Client: The target is a CheW-like domain-containing protein from unclassified Nitrosomonadales.

Target sequence: MAESNAWILDFGQHFTAAVGAREVLHLLDVHSTFLVPCTPKYCNSVVAWRDRLLPVMDMASRLGGMTQQAKFIAVVGYQQRRGEYPQFGALLLSSPPLQATVNDEQACKLPENAQVWNGLAMACFDFHGEAVPVLDINRLFNTAPISA

Starting nanobody, numbered sequentially: EVQLLESGGGLVQPGGSLRLSCAASGRSLSEYSIGWFRQAPGKGREFVATITWSRDITYYGDSVKGRFTISRDNSKNTAYLQMNSLRAEDTAVYYCAARYPWNIGRYSPDAYDYWGQGTQVTVSS

Predicted starting complex, target first:
């Protein structure tokens, strides 16, 4: 039975999803973002992190909700294969990430009413009787390329 | 999108019982986690009970634990709240609510996307 550590992320407007524990690198204060003109409303700002400018994704807005006042920014990173350069992005959060340990027995199908997650979630797990989508961070940021 | 309609409220004496129903239409109730909330005059909405989308796991507010039972019958597209050993402090408007299964904030009214109009329960001698 394989177990994995995950972060459950709160995007506001009752949208939650999980990422792998190693995919969250840093938690930043939201007031450090800068607006970028002529960009989609759900990804219209950047944040400075180390020597990079990262796109900031408003998942609540992207999923069809209204923009909410975020309190945190999670810097996320991933490698598609071991040894590849990591890719980075930033996600607006309404609350601090919640740590969870999940195993294969918690795997579930996305609910029938989860069409909003199509193309954004790669998996789902049962967490205390609820469905938690697992974000595909690679797919999420392929439409907002990392400029660094 | 899902529409919720509560029924079964009314006047009951202390120690009595009522069963509230929450009929869903437009969408199947099986797509949601279901909650009951109540609101007494001059107060905010209080969490009463919830039943989860998967495995029908139930959670109750401290003031009703042991006296109330939430359940649902997906074949009838209806959720229920069985209220036993009623007290004067249970007097309130009771609301049925539905939340998406990926929203794990089960105790907060803000986590519920769809609400019924409410049904009055009055516990009085």
């Amino acid at each position: 039975m394989a177990e994995s550590n995950a972060w459950i992320l709160d995007f506001g407007q009752h949208f939650t999803a999980a990422v792998g524990a190693r995919e969250v690198l840093h938690l930043l204060d939201v007031h450090s973002t800068f607006l970028v003109p002529c960009t989609p409303k759900y990804c219209n700002s950047v944040v400075a992190w180390r020597d990079r400018l990262l796109p900031v994704m408003d998942m609540a807005s992207r999923l069809g909700g209204m923009t909410q006042q975020a309190k945190f920014i999670a810097v996320v990173g991933y490698q598609q294969r071991r040894g590849e350069y990591p890719q980075f992005g930033a996600l607006l959060l309404s609350s601090p990430p919640l740590q969870a340990t999940v195993n294969d027995e918690q795997a579930c199908k996305l609910p029938e009413n989860a069409q909003v997650w199509n193309g954004l979630a790669m998996a789902c797990f049962d967490f205390h009787g609820e469905a938690v989508p697992v974000l595909d961070i690679n797919r999420l940021f392929n439409t907002a390329p990392i400029s660094a | 999108e899902v529409q919720l309609l509560e029924s079964g409220g009314g006047l009951v004496q202390p120690g009595g019982s009522l069963r509230l129903s929450c009929a869903a239409s437009g969408r199947s109730l099986s797509e949601y986690s279901i909650g009951w909330f109540r609101q007494a005059p001059g107060k905010g909405r209080e969490f009463v009970a919830t039943i989860t989308w998967s495995r029908d796991i139930t959670y109750y507010g401290d003031s009703v634990k042991g006296r109330f039972t939430i359940s649902r019958d997906n074949s009838k597209n209806t959720a229920y709240l069985q209220m036993n050993s009623l007290r004067a402090e249970d007097t309130a408007v009771y609301y049925c609510a539905a939340r998406y299964p990926w929203n794990i904030g089960r105790y907060s009214p803000d986590a519920y996307d769809y609400w019924g109009q409410g049904t009055q329960v009055t516990v009085s001698s």

Consultant: None of these binders has been made or tested; all structures and outcomes are predictions.

Client: The first round swaps the nanobody's Tyr32 to Val, in CDR1. Would you keep it or drop it?

Consultant: Drop it; predicted binding suffers. Both side chains only graze target Asn113, so the contacts don't explain the loss.

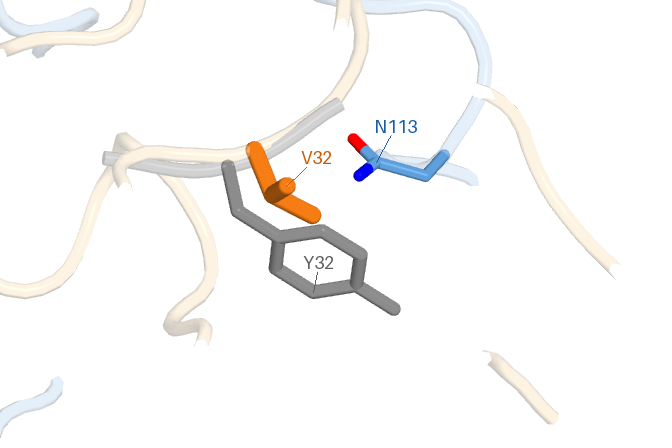
Tyr32 to Val near target Asn113, with the old side chain gray, the new one orange and the target's residues blue. In every panel, a dashed line is a polar contact in that particular model; the text goes by what most predictions agree on, which may be fewer bonds.

Client: Is Tyr32 to Phe, with Pro101 to Ser in CDR3, an improvement?

Consultant: No, a predicted regression. Phe also just brushes target Asn113. Ser keeps proline's contacts with target Pro111 and Ala131 and adds a hydrogen bond to Asn113. Losing proline's rigidity might outweigh that, but either swap could be responsible.

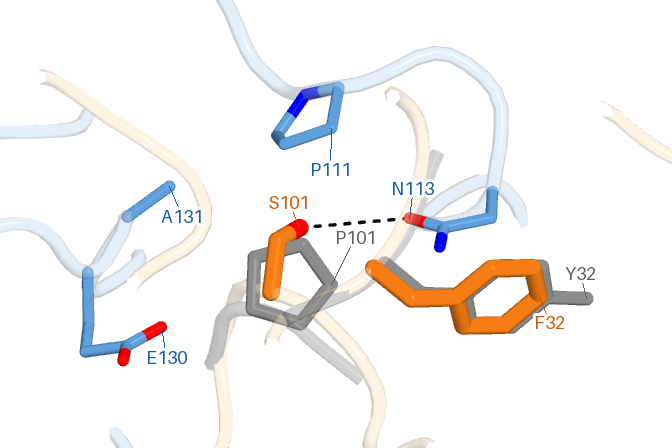
Pro101 to Ser and Tyr32 to Phe, with target Pro111, Asn113, Glu130 and Ala131.

Client: With Ser33 to Thr and Arg55 to Asn, binding about equals the baseline's. True or false?

Consultant: False; it is predicted to be far worse. In the baseline, Ser33 hydrogen-bonds to target Glu130, and Arg55 in CDR2 forms a salt bridge with target Asp126. Neutral Asn cannot supply that charge, though the variant has no reliable placement from which to assign blame.

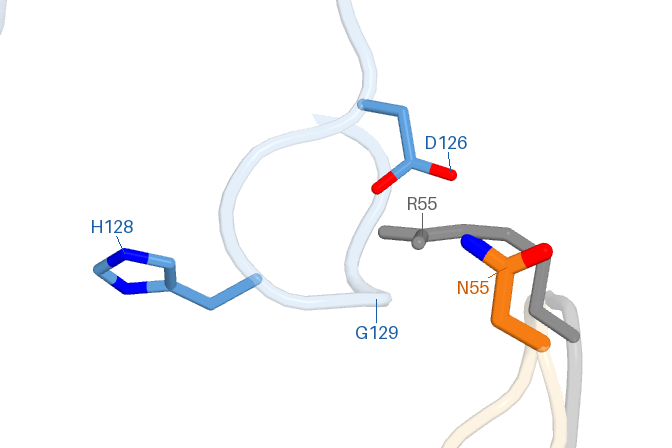
Arg55 to Asn near target Asp126, His128 and Gly129.

Client: Does Trp102 to Tyr, in CDR3, compromise recognition?

Consultant: No, predicted recognition improves, and this becomes the baseline. Tyr keeps tryptophan's contacts with target Ala114, Trp117 and Pro133 and adds Val116, while giving up packing against Asn113 and a backbone bond to Ala131. The nanobody's Ile104 also reaches target Thr16, so the smaller ring may let the loop settle better.

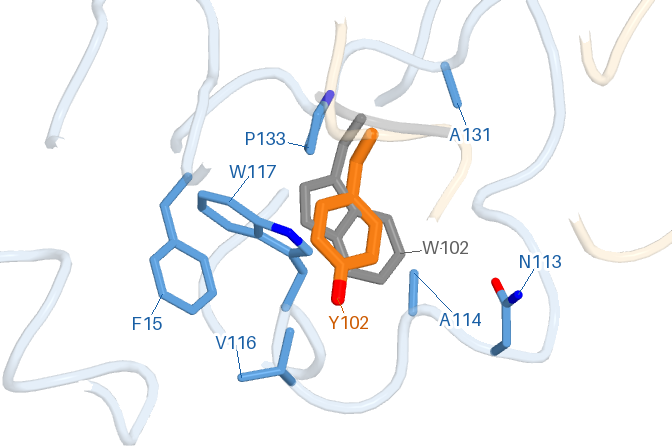
Trp102 to Tyr among target Ala114, Val116, Trp117 and Pro133.

Client: Does Thr52 to His, in CDR2, outperform the baseline?

Consultant: No, it underperforms badly in the prediction. Thr lies against target Gly129 and Glu130. The variant cannot be placed with confidence, perhaps because that spot has no room for a ring.

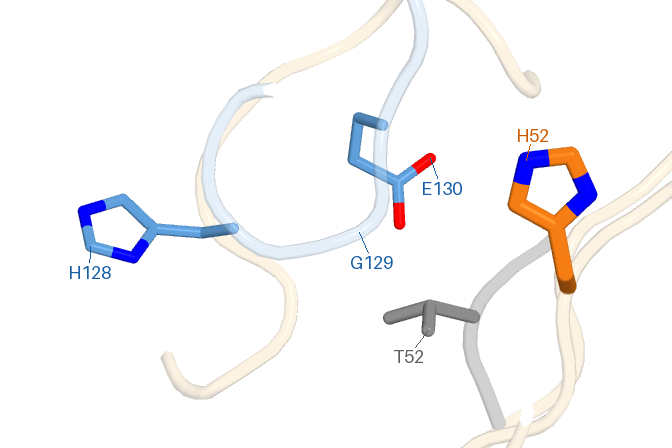
Thr52 to His beside target His128, Gly129 and Glu130.

Client: Ser54 to Ile with Tyr100 to Arg: keep or drop?

Consultant: Drop it; predicted binding suffers greatly. Ser54 hydrogen-bonds to target Asp126 and the Gly129 backbone, while Tyr100 rests against target Asn113. No dependable binding arrangement emerges for the variant, and the two swaps' effects can't be separated.

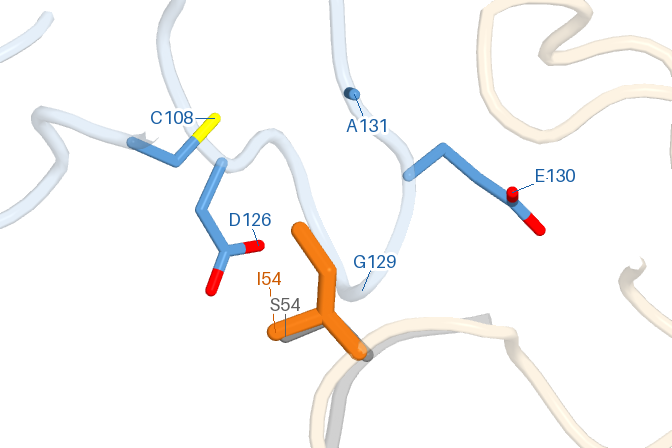
Ser54 to Ile near target Asp126 and Gly129.

Client: Do Tyr102 to Asn and Asn103 to Gly improve binding?

Consultant: No, the prediction is a large regression. Position 102 trades its packing against target Ala114, Val116, Trp117 and Pro133 for backbone bonds to Thr16 and Glu130. Position 103 loses target His14. Together they probably leave too little side chain to cover this surface.

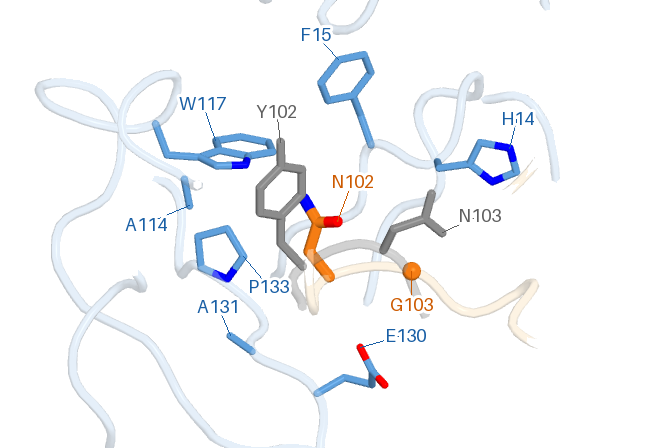
Tyr102 to Asn and Asn103 to Gly, with target His14, Phe15, Trp117 and Pro133.

Client: Ser54 to Arg binds about as well as the baseline. True or false?

Consultant: True, as predicted; the baseline stays. Arg loses the hydrogen bond to target Asp126 but keeps the backbone bond and packing with Gly129, suggesting that serine's hydroxyl is dispensable.

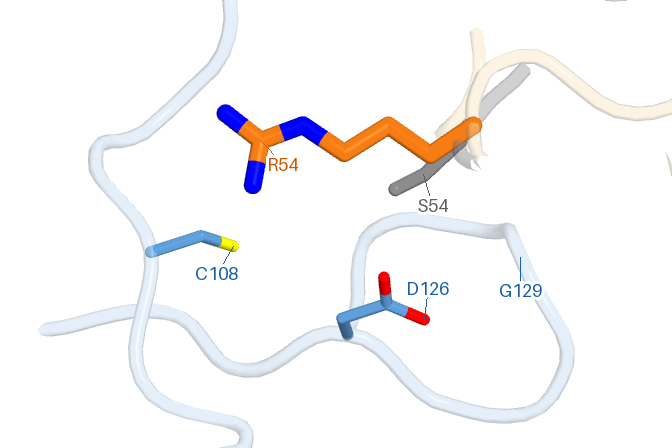
Ser54 to Arg near target Cys108, Asp126 and Gly129.

Client: Does Asn103 to Tyr compromise recognition?

Consultant: No, recognition is predicted to improve, so it joins the baseline. Asn leans on target His14, whereas Tyr covers both His14 and Phe15, plausibly because a broad ring suits these aromatic neighbors. The nanobody's Ile104 also gains a backbone bond to His14.

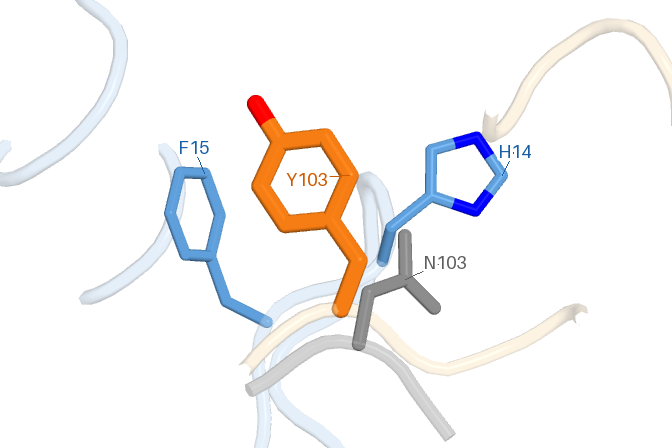
Asn103 to Tyr against target His14 and Phe15.

Client: Does Arg55 to Val outperform that baseline?

Consultant: No, it is predicted to fall far short, with no trustworthy fit to the target. Val cannot form the salt bridge to target Asp126. This swap stands alone, so it is better evidence than the earlier Asn variant that Arg55 matters.

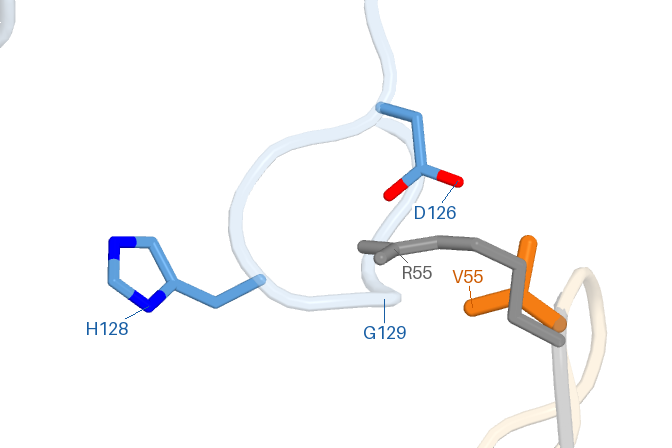
Arg55 to Val near target Asp126, His128 and Gly129.

Client: Would you keep Tyr32 to Ala with Trp53 to Phe?

Consultant: Drop it; predicted binding falls sharply, and the variant's position is uncertain. Trp53 in CDR2 spans target Pro111, Glu130 and Ala131, which a smaller ring may cover poorly. But shrinking Tyr32 has hurt before, so either could contribute.

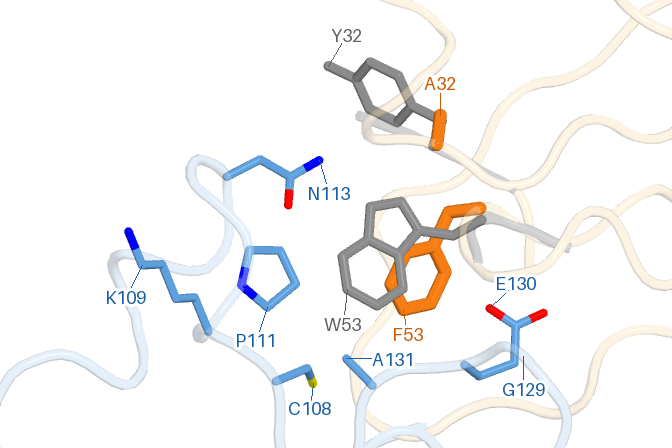
Trp53 to Phe and Tyr32 to Ala, laid onto the earlier design's pose, with target Pro111, Asn113, Glu130 and Ala131.

Client: Is Tyr103 to Gly an improvement?

Consultant: No, a large predicted regression, with no convincing placement. Gly removes the ring lying against target His14 and Phe15, and may also make the loop floppier.

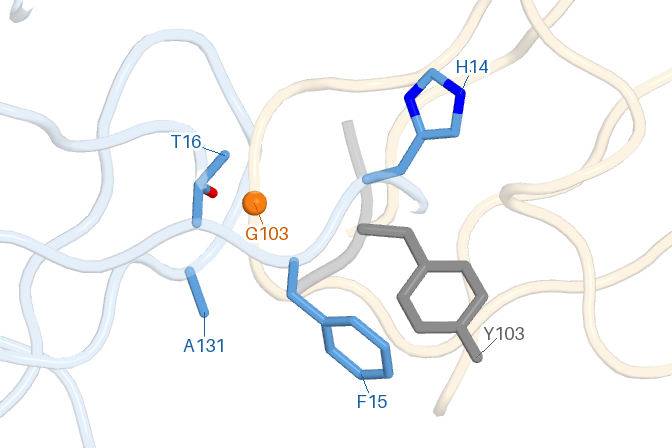
Tyr103 to Gly near target His14 and Phe15.

Client: Ser33 to Arg with Asp110 to His leaves binding about equal. True or false?

Consultant: False; the modelled binding is much worse. Arg33 turns the hydrogen bond with target Glu130 into a salt bridge, but the nanobody's Arg99 loses its own bridge there, and Trp53 leaves target Pro111. Position 110 loses its backbone bond to target His14. Crowding around Glu130 is one possible cause.

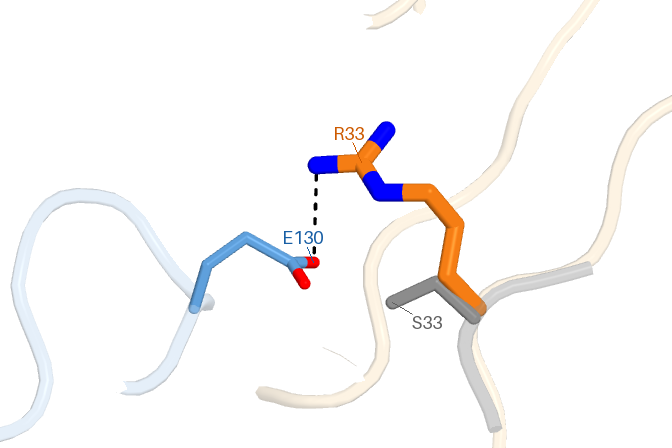
Ser33 to Arg beside target Glu130.

Client: Do Gly105 to Tyr and Asp113 to Ala, both in CDR3, compromise recognition?

Consultant: No, computed recognition improves, and both enter the baseline. Neither old residue has a lasting target contact. Now Tyr105 lies against target Asp10 and Thr16, Ala113 meets target His14, and the nanobody's Tyr102 pairs backbones with Thr16. The broader footprint probably helps, though neither swap can take the credit alone.

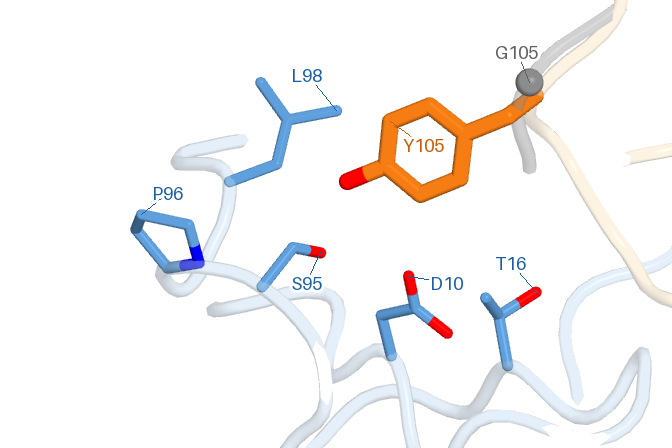
Gly105 to Tyr, with the old binder laid onto the new pose, near target Asp10 and Thr16.

Client: Does Ser54 to Arg with Asp110 to Glu outperform this baseline?

Consultant: No, they perform alike in the prediction, so neither swap is adopted. Arg54 replaces the hydrogen bond to target Asp126 with a salt bridge and reaches Cys108. Either acid at 110 only skims target His14.

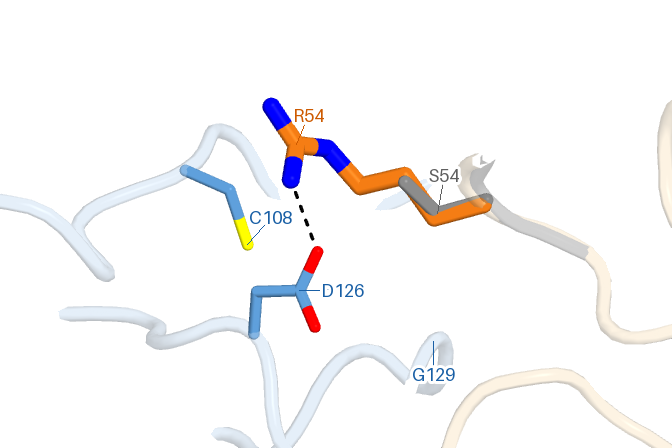
Ser54 to Arg with target Cys108, Asp126 and Gly129.

Client: And Ser54 to Arg alone on this baseline: keep or drop?

Consultant: Either way; predicted binding hardly shifts, and Ser stays. The same salt bridge forms, perhaps adding little because the nanobody's Arg55 already pairs with target Asp126.

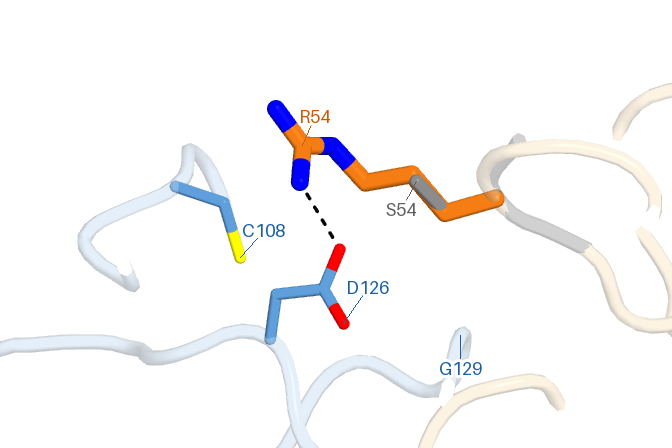
Ser54 to Arg alone, beside target Cys108, Asp126 and Gly129.

Client: Does Tyr102 to Asp improve binding?

Consultant: No, it is a steep predicted regression. Tyr here nestles among target His14, Phe15, Ala114, Trp117 and Pro133. Asp loses all that packing and makes only hydrogen bonds, to Thr16 and Glu130. A small, charged side chain seems ill suited to this largely nonpolar patch.

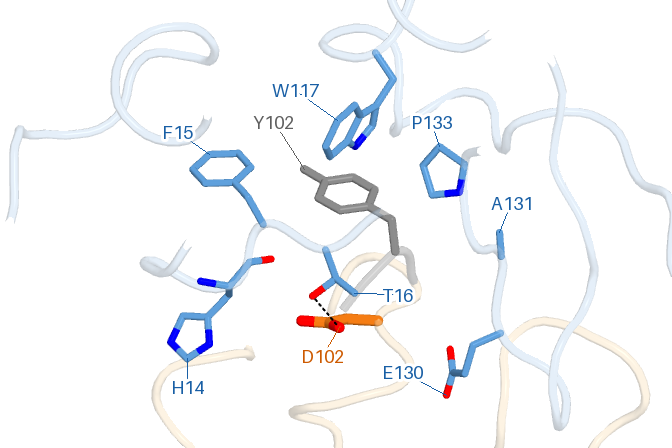
Tyr102 to Asp among target His14, Phe15, Thr16, Trp117 and Pro133.

Client: Pro101 to Tyr binds about as well as the baseline. True or false?

Consultant: False; far weaker binding is predicted. Tyr keeps target Pro111 and the Ala131 backbone bond, leaves Asn113, and adds Leu110 and Ala114. But the neighboring Tyr102 loses Ala114 and its backbone pairing with Thr16. Proline may hold the loop in shape, which would fit the Ser variant too.

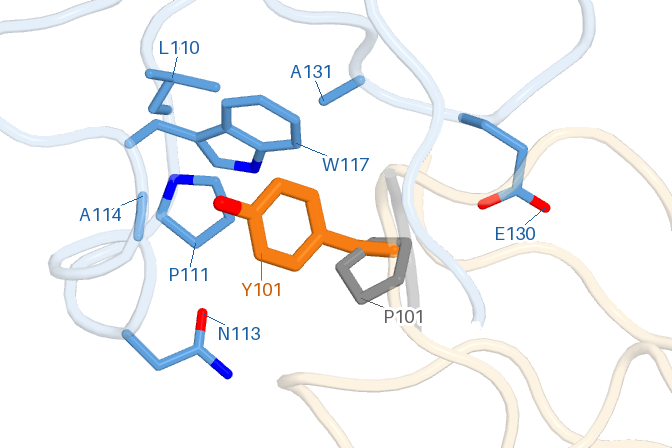
Pro101 to Tyr near target Leu110, Pro111, Ala114 and Ala131.

Client: Which design is best overall?

Consultant: The one carrying Trp102 to Tyr, Asn103 to Tyr, Gly105 to Tyr and Asp113 to Ala. It is predicted to bind far better than the start, with a confidently modelled interface.

Final sequence: EVQLLESGGGLVQPGGSLRLSCAASGRSLSEYSIGWFRQAPGKGREFVATITWSRDITYYGDSVKGRFTISRDNSKNTAYLQMNSLRAEDTAVYYCAARYPYYIYRYSPDAYAYWGQGTQVTVSS

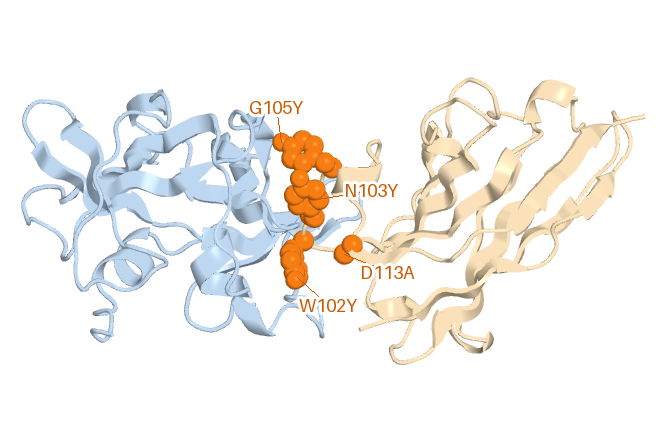
The final complex, with the target pale blue, the binder pale orange and the side chains that differ from the start as orange spheres.

Client: What does this target want from a binder?

Consultant: The predictions favor an aromatic CDR3. Tyr102 fills the patch around target Phe15, Trp117 and Pro133, and Tyr103 covers His14 and Phe15. Ile104 meets target Ile8, Thr16 and Phe127, while Tyr105, favored together with Ala113, lies over Asp10 and Thr16. Pro101 seems to support that arrangement.

They also favor keeping Arg55 opposite target Asp126 and a compact Thr52 against Gly129. Ser33 and Arg99 engage target Glu130 and Trp53 covers Pro111, though none is changed in isolation. Position 54 accepts Ser or Arg.

The predictions argue against small polar residues at 102, Gly at 103, rings at 52 or 101, losing Arg55, and shrinking Tyr32. An added salt bridge or contact is no guarantee of a gain, especially when neighboring residues lose theirs.